Target: bacterial glutaredoxin, MKIQIYTTQICPFCTAAKQLLSSKALPFDEIKVDNNPNLRAEMERLSGQYTVPQIWVSGSHVGGYTDLVECDRSGRLDAMLDD

Starting antibody Fv (heavy chain H:, light chain L:, each numbered sequentially): VH: DVQLQESGPSLVKPSQTLSLTCSVTGDTKTVELWSWIRKFPGNRLEYMGFVDDEDDTEYNPSLKSRISITRDTSKNQYYLDLNSVTTEDTATYYCANYFGDYWGQGTLVTVSA VL: DIVLTQSPATLSVTPGNSVSLSCRASQSIAYLLHWYQQKSHESPRLLIKYGYIRASGIPSRFSGSGSGTDFTLSINSVETEDFGMYFCQQAADNIGTFGGGTKLEIK

Computed backbone of the complex, before any changes:
């Protein structure tokens, strides 16, 4: 899928990001890093961030939940998905 | 669709344990986190806690060690136990999913001698 | 501790007019705020989730705005079925606390 999101279970910002994507009917791959230090380290290597969520759209790192909201409300999210 | 129904006693004596059951029917696979919320006289809502799909729980600190939320997946039920009740625990108790999309109809529990 | 302060405590409105209800958070919670309606003898009903996303089946006259610490629920052209209690809930903690509520009543 064009969207990937790294998450943990019981993560308010992760839940908010997924709800935003679902509200726009946008499919995504969820990558859960719970109890998986290698996968969490890979997320950090790819994003430069220790925290969840981390979101990619069409291969580009968008950032966390607040970055996703700004990306969406500016129209950039839709533009990235039209590529 | 998901339907939730609370059941249990409507009257509990002080110092006893309040025990409620939430029965869930319908498409239960769409709901993974289960919560209890209560509404006091005077329209104040209190989020009591939840249980997730790995039986991990989180509780409102105001309830400390008095609260226990458990579930039985074979029965599609989840439970609230509130220990050592006082008259201040008189409230309408709701079960709901964590995200607030589905609520039971509520059950009034009165704590009185 | 995240404290939500709702104002006004009571809001009187003539049907057909528009209103705005306020919820203020004691610290920034980004967009992590929900709005609920509760009429007498009914369960709470989710209206708006995550600041601005309308819940399924909620009429378009309801909208949410704001972020950070200041949030608004707007009801355009209030209908008679809209009277009742309105609560905000923060979603920044796993245990999301509620505001004290605003009563919307007929003027």

All structures and binding effects here are computed, not measured.

## L:Y31F

Problem: L:Y31, in CDR-L1, rests against the target's Y65 and V69. Does L:Y31F strengthen predicted binding?

Solution: No, predicted binding gets weaker, and the variant cannot be placed reliably on the target. Phenylalanine lacks only the hydroxyl, so that group may matter, though the contacts do not show why.

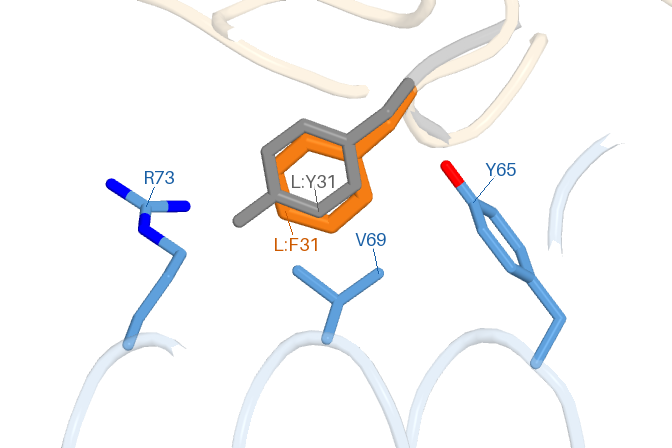
L:Y31F near target Y65, V69 and R73, with the old side chain gray, the new one orange and the target's residues blue. Throughout, dashed lines are the polar contacts of just the one model drawn; the text follows the consensus of the predictions, so the two can differ.

## L:Y50I and L:D93V

Problem: L:Y50, in CDR-L2, lies across the target's helical T15, A16 and Q19, while L:D93 grazes P12. Should I worry that L:Y50I with L:D93V might wreck predicted binding?

Solution: Yes, binding is predicted to worsen, and the pose becomes uncertain. Isoleucine may cover the helix less well than a broad ring, but either mutation could be responsible.

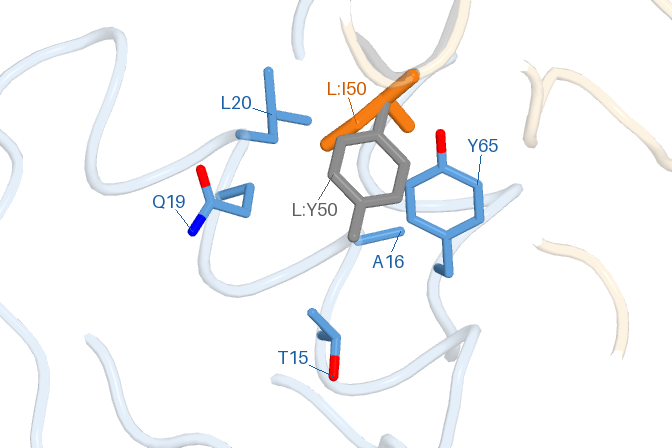
L:Y50I near target T15, A16 and Q19, with the variant laid onto the earlier design's pose.

## L:L32M

Problem: L:L32, in CDR-L1, touches the target's F13 and Y65. Does L:L32M reduce predicted affinity?

Solution: No, it raises predicted affinity, and this becomes the best design so far. Methionine keeps both contacts and adds P12 and A16. Its longer, flexible chain probably fits this hydrophobic patch better than branched leucine.

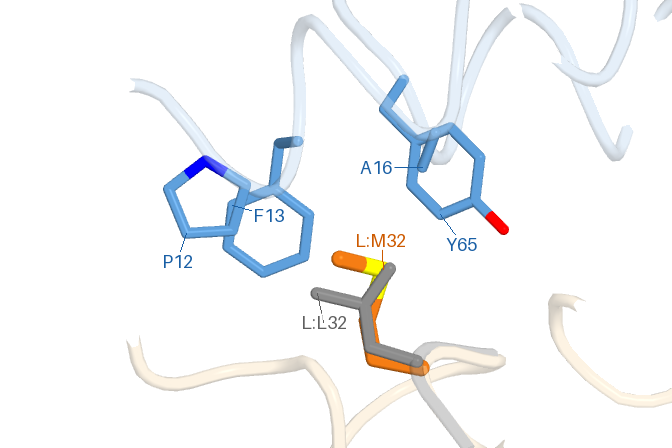
L:L32M among target P12, F13, A16 and Y65.

## L:I53V and L:A91T

Problem: L:I53, in CDR-L2, meets the target's L20 and S23, and L:A91, in CDR-L3, brushes P12. Would L:I53V with L:A91T be a predicted step backward?

Solution: Yes, modelled binding worsens sharply, with no dependable pose. Valine may fall short of L20, or threonine's hydroxyl may suit its surroundings poorly. The two effects cannot be separated.

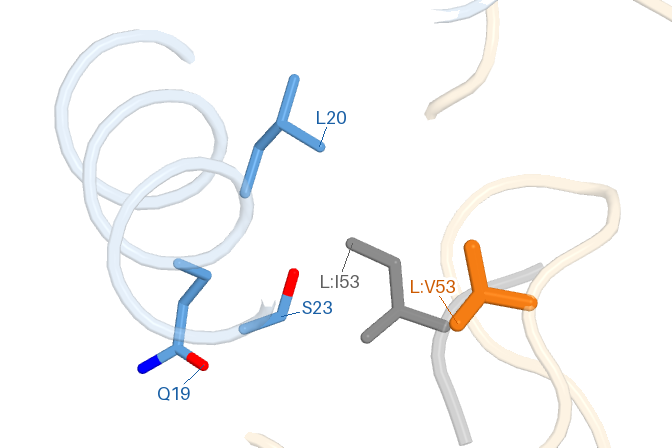
L:I53V near target Q19, L20 and S23.

## H:D53S

Problem: H:D53, in CDR-H2, hydrogen-bonds to the target's loop residue Q9. Does H:D53S strengthen predicted binding?

Solution: No, predicted binding stays about the same, and the mutation is not kept. Serine only skims Q9, so the hydrogen bond seems to contribute little, perhaps because water can replace it.

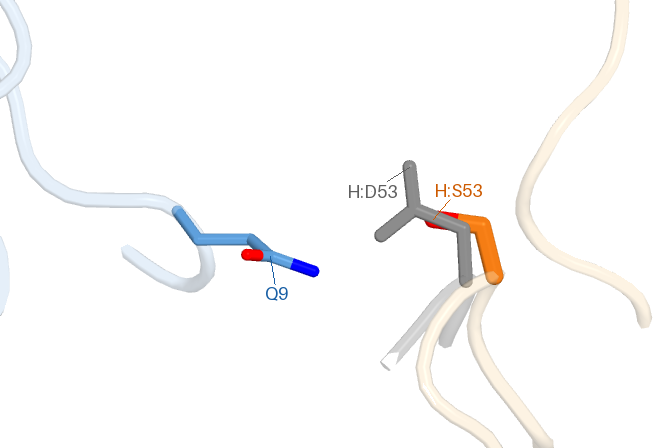
H:D53S beside target Q9.

## H:Y98Q

Problem: H:Y98, in CDR-H3, has no consistent contact with the target. Is there reason to fear that H:Y98Q wrecks predicted binding?

Solution: No, it is expected to enhance binding greatly, and it joins L:L32M in the best design so far. Glutamine makes no lasting contact either, but neighboring H:F99 now reaches the target's Q19 as well as T15. The benefit is probably indirect, with removal of the bulky ring letting the loop settle differently.

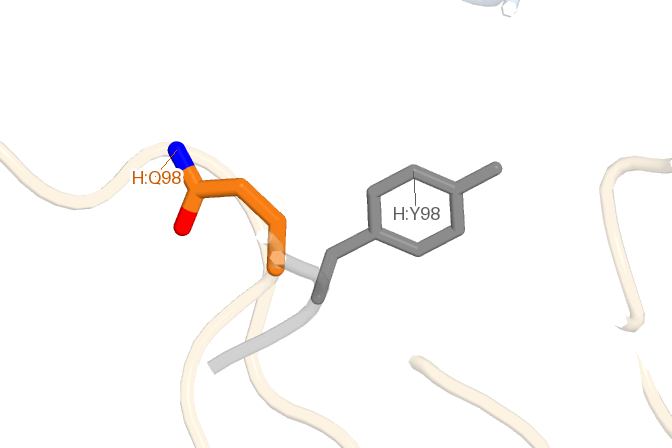
H:Y98Q, with no target residue close enough to be drawn.

## L:Y52E

Problem: L:Y52, in CDR-L2, lies against the target's V69 and R73. Does L:Y52E reduce predicted affinity?

Solution: Yes, it greatly reduces predicted affinity. Glutamate forms a salt bridge with R73, and L:Y31, L:A92 and L:N94 gain contacts, but this position loses V69 and L:I53 loses L20. An exposed charge pair apparently cannot make up for the ring's packing.

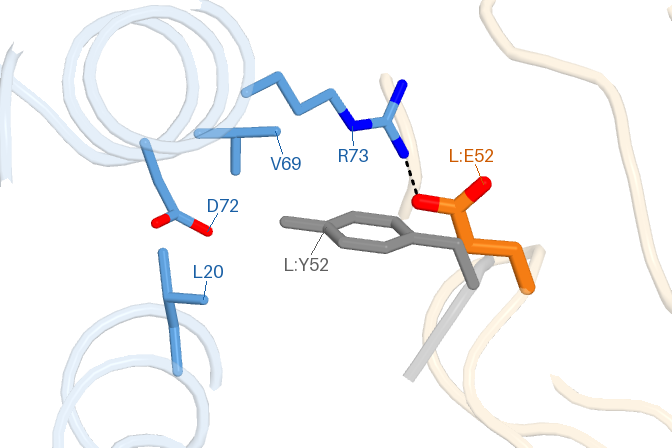
L:Y52E near target L20, V69, D72 and R73.

## H:D52S and H:F99L

Problem: H:D52, in CDR-H2, lightly touches the target's Q9 and I10, while H:F99, in CDR-H3, covers T15 and Q19. Would H:D52S with H:F99L be a predicted step backward?

Solution: No, it is a predicted step forward, and both mutations enter the best design so far. Leucine keeps T15 and Q19, and serine just reaches I10. H:E32 gains a salt bridge with the target's K18 and H:D56 settles against I10, while H:D53 loses its hydrogen bond to Q9. The smaller side chains may let the heavy chain seat better, but neither can be credited alone.

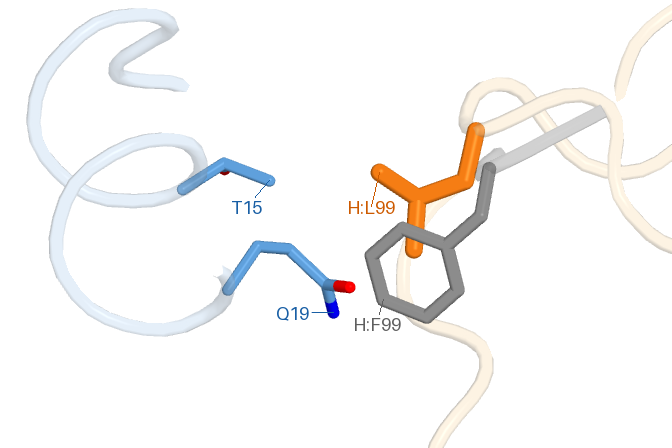
H:F99L against target T15 and Q19.

## L:Y52R

Problem: L:Y52 still contacts the target's V69 and R73. Does L:Y52R strengthen predicted binding?

Solution: No, predicted binding weakens. Arginine loses V69 and puts a positive charge near R73. H:D56 leaves I10, L:I53 leaves L20, and H:E32 pairs with the target's K32 while nearing its like-charged E30. Repulsion may contribute, but glutamate also fares poorly, so the missing ring is the likelier shared cause.

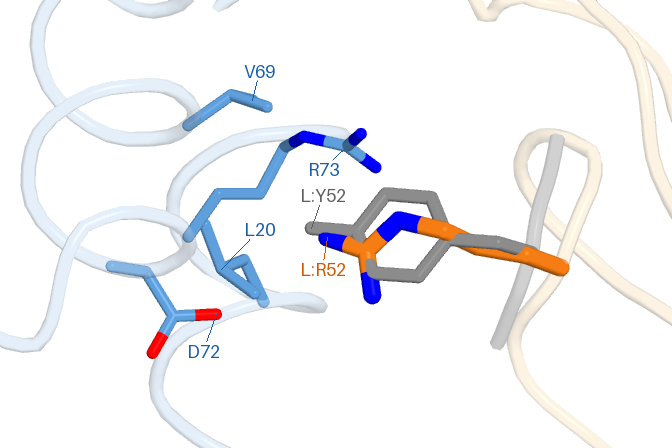
L:Y52R near target L20, V69, D72 and R73.

## L:A91E

Problem: L:A91 makes only glancing contact with the target's P12. Should I worry about L:A91E wrecking predicted binding?

Solution: Yes, binding is predicted to worsen severely. Glutamate also just grazes P12, so the contacts do not explain the loss. It may bring a charge into a sheltered spot with no partner.

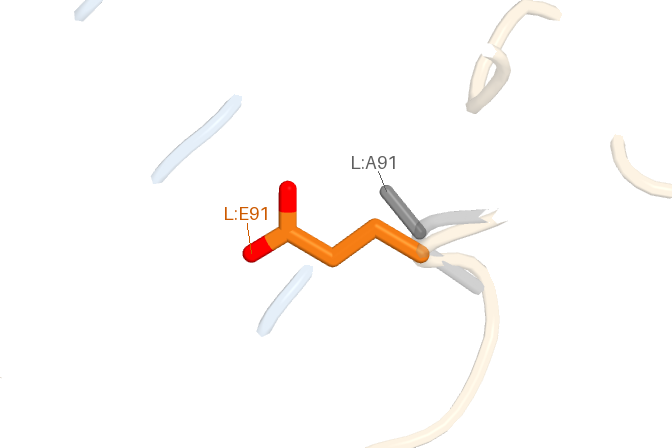
L:A91E, with no target residue close enough to be drawn.

## H:D56Q

Problem: H:D56, in CDR-H2, sits against the target's I10. Does H:D56Q reduce predicted affinity?

Solution: No, it leaves predicted affinity about as it is, and is not kept. Glutamine retains I10, and H:E54 gains a hydrogen bond to the target's Q9 with no clear benefit. A contact with nonpolar isoleucine presumably has little use for a negative charge.

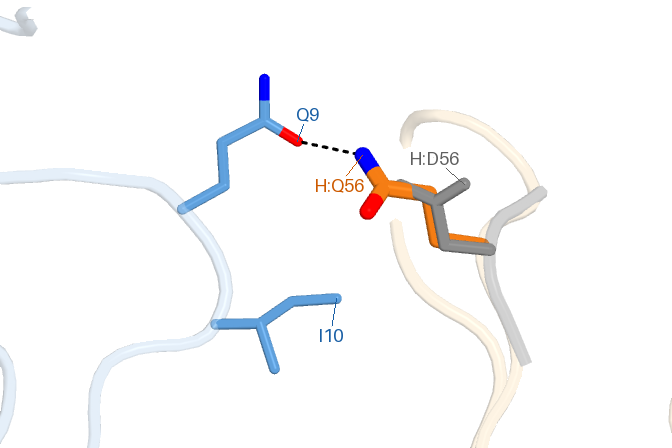
H:D56Q near target Q9 and I10.

## H:L99G and L:Y50L

Problem: H:L99 contacts the target's T15 and Q19, and L:Y50 now contacts A16 and Q19. Would H:L99G with L:Y50L be a predicted step backward?

Solution: Yes, computed binding worsens. L:L50 keeps both contacts, but glycine loses T15 and scarcely reaches Q19. L:Y31 loses Y65, L:M32 loses A16, and framework residue L:K49 loses its hydrogen bond to Q19, while H:E32 approaches the target's E30 and K32. Shrinking two side chains on the same helix probably loosens the fit, though their shares are unknown.

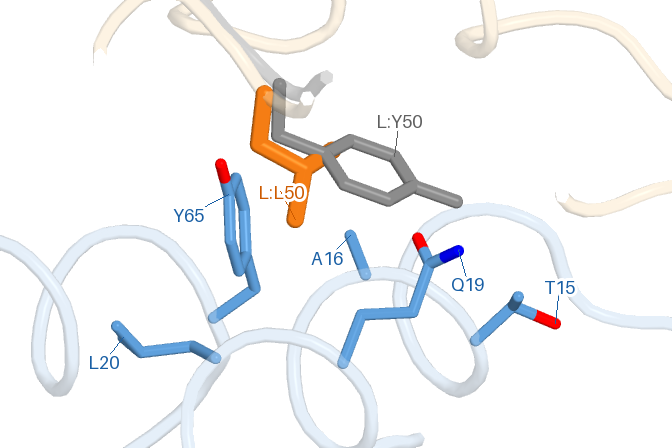
L:Y50L near target T15, A16 and Q19.

## H:L33I and L:Y52S

Problem: H:L33, in CDR-H1, brushes the target's I10, and L:Y52 leans on V69 and R73. Does H:L33I with L:Y52S strengthen predicted binding?

Solution: No, predicted binding gets weaker. Isoleucine grazes Q9 and I10, while L:S52 makes no lasting contact. H:E32 trades the target's K18 for K32, and H:S52 and H:E54 engage Q9. The lost tyrosine is the likelier cause, given the other variants there, but H:L33I is untested alone.

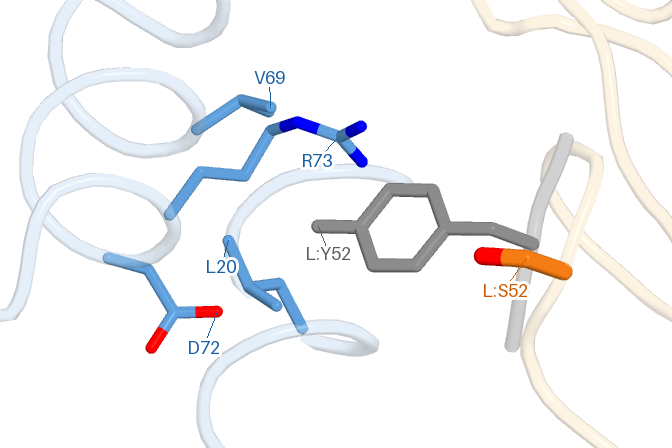
L:Y52S near target L20, V69, D72 and R73.

## H:D56N

Problem: H:D56 lies alongside the target's I10. Should I be concerned that H:D56N might wreck predicted binding?

Solution: No, it seems to leave predicted binding alone, and the best design so far is unchanged. Asparagine has nearly aspartate's shape and keeps I10, again suggesting that the charge is dispensable.

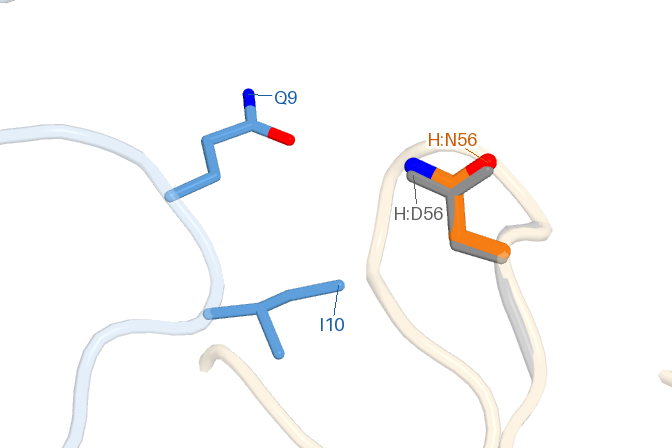
H:D56N near target Q9 and I10.

## L:A30S and L:A91V

Problem: L:A30, in CDR-L1, skims the target's F13 and T66, and L:A91 skims P12. Does L:A30S with L:A91V reduce predicted affinity?

Solution: No, predicted affinity is about the same, and neither mutation is kept. Serine hydrogen-bonds to T66, valine stays at the edge of P12, and L:A92 gains contact with F13. L:91 may accept a small nonpolar group more readily than a polar one, although the two mutations could be offsetting each other.

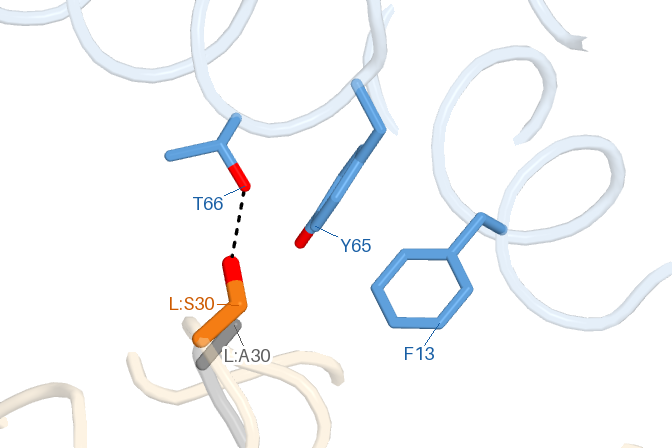
L:A30S near target F13, Y65 and T66.

## L:Y52L

Problem: The ring of L:Y52 spans the target's V69 and R73. Would L:Y52L be a predicted step backward?

Solution: Yes, modelled binding worsens. Leucine loses V69 and hardly reaches R73, and new contacts from H:E32 to the target's K32 and H:E54 to Q9 do not compensate. Hydrophobicity alone seems insufficient without tyrosine's reach and flat face.

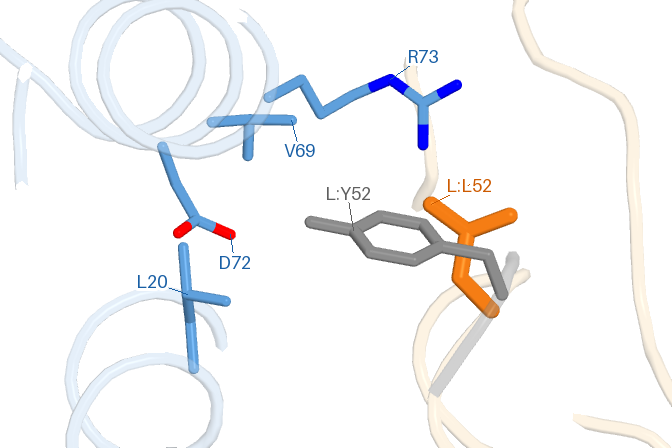
L:Y52L near target L20, V69, D72 and R73.

## What this target wants

The best design overall carries L:L32M, H:Y98Q, H:D52S and H:F99L. It is predicted to bind far better than the start, with a confidently modelled interface.

Final sequence: VH: DVQLQESGPSLVKPSQTLSLTCSVTGDTKTVELWSWIRKFPGNRLEYMGFVSDEDDTEYNPSLKSRISITRDTSKNQYYLDLNSVTTEDTATYYCANQLGDYWGQGTLVTVSA VL: DIVLTQSPATLSVTPGNSVSLSCRASQSIAYMLHWYQQKSHESPRLLIKYGYIRASGIPSRFSGSGSGTDFTLSINSVETEDFGMYFCQQAADNIGTFGGGTKLEIK

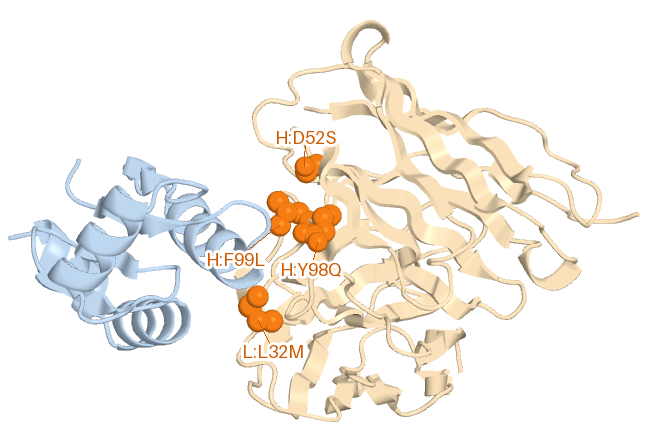
The whole final complex, with the target pale blue, the binder pale orange and the side chains that differ from the start as orange spheres.

The predictions favor close packing against the target's helices. They prefer flexible, nonpolar methionine at L:32 for the P12, F13, A16 and Y65 patch, tyrosine at L:31 for Y65 and V69, and tyrosine at L:52 for V69 and R73. Paired mutations suggest, less firmly, keeping L:Y50 over A16 and Q19, L:I53 against L20, and a hydrophobic side chain such as leucine at H:99 over T15 and Q19. Glutamine is strongly preferred to tyrosine at H:98, despite making no steady contact.

H:F50 and H:D56 hold the target's I10, with asparagine or glutamine serving about as well at H:56. The hydrogen bond from L:K49 to Q19 and the salt bridge from H:E32 to K18 complete the modelled interface, though neither is tested directly.

The predictions argue against glutamate at L:91, removing the hydroxyl of L:Y31, and trading the ring of L:Y52 for a charged, small or aliphatic side chain. Extra hydrogen bonds to Q9 or T66 bring no clear gain, and a salt bridge to R73 does not repay lost packing.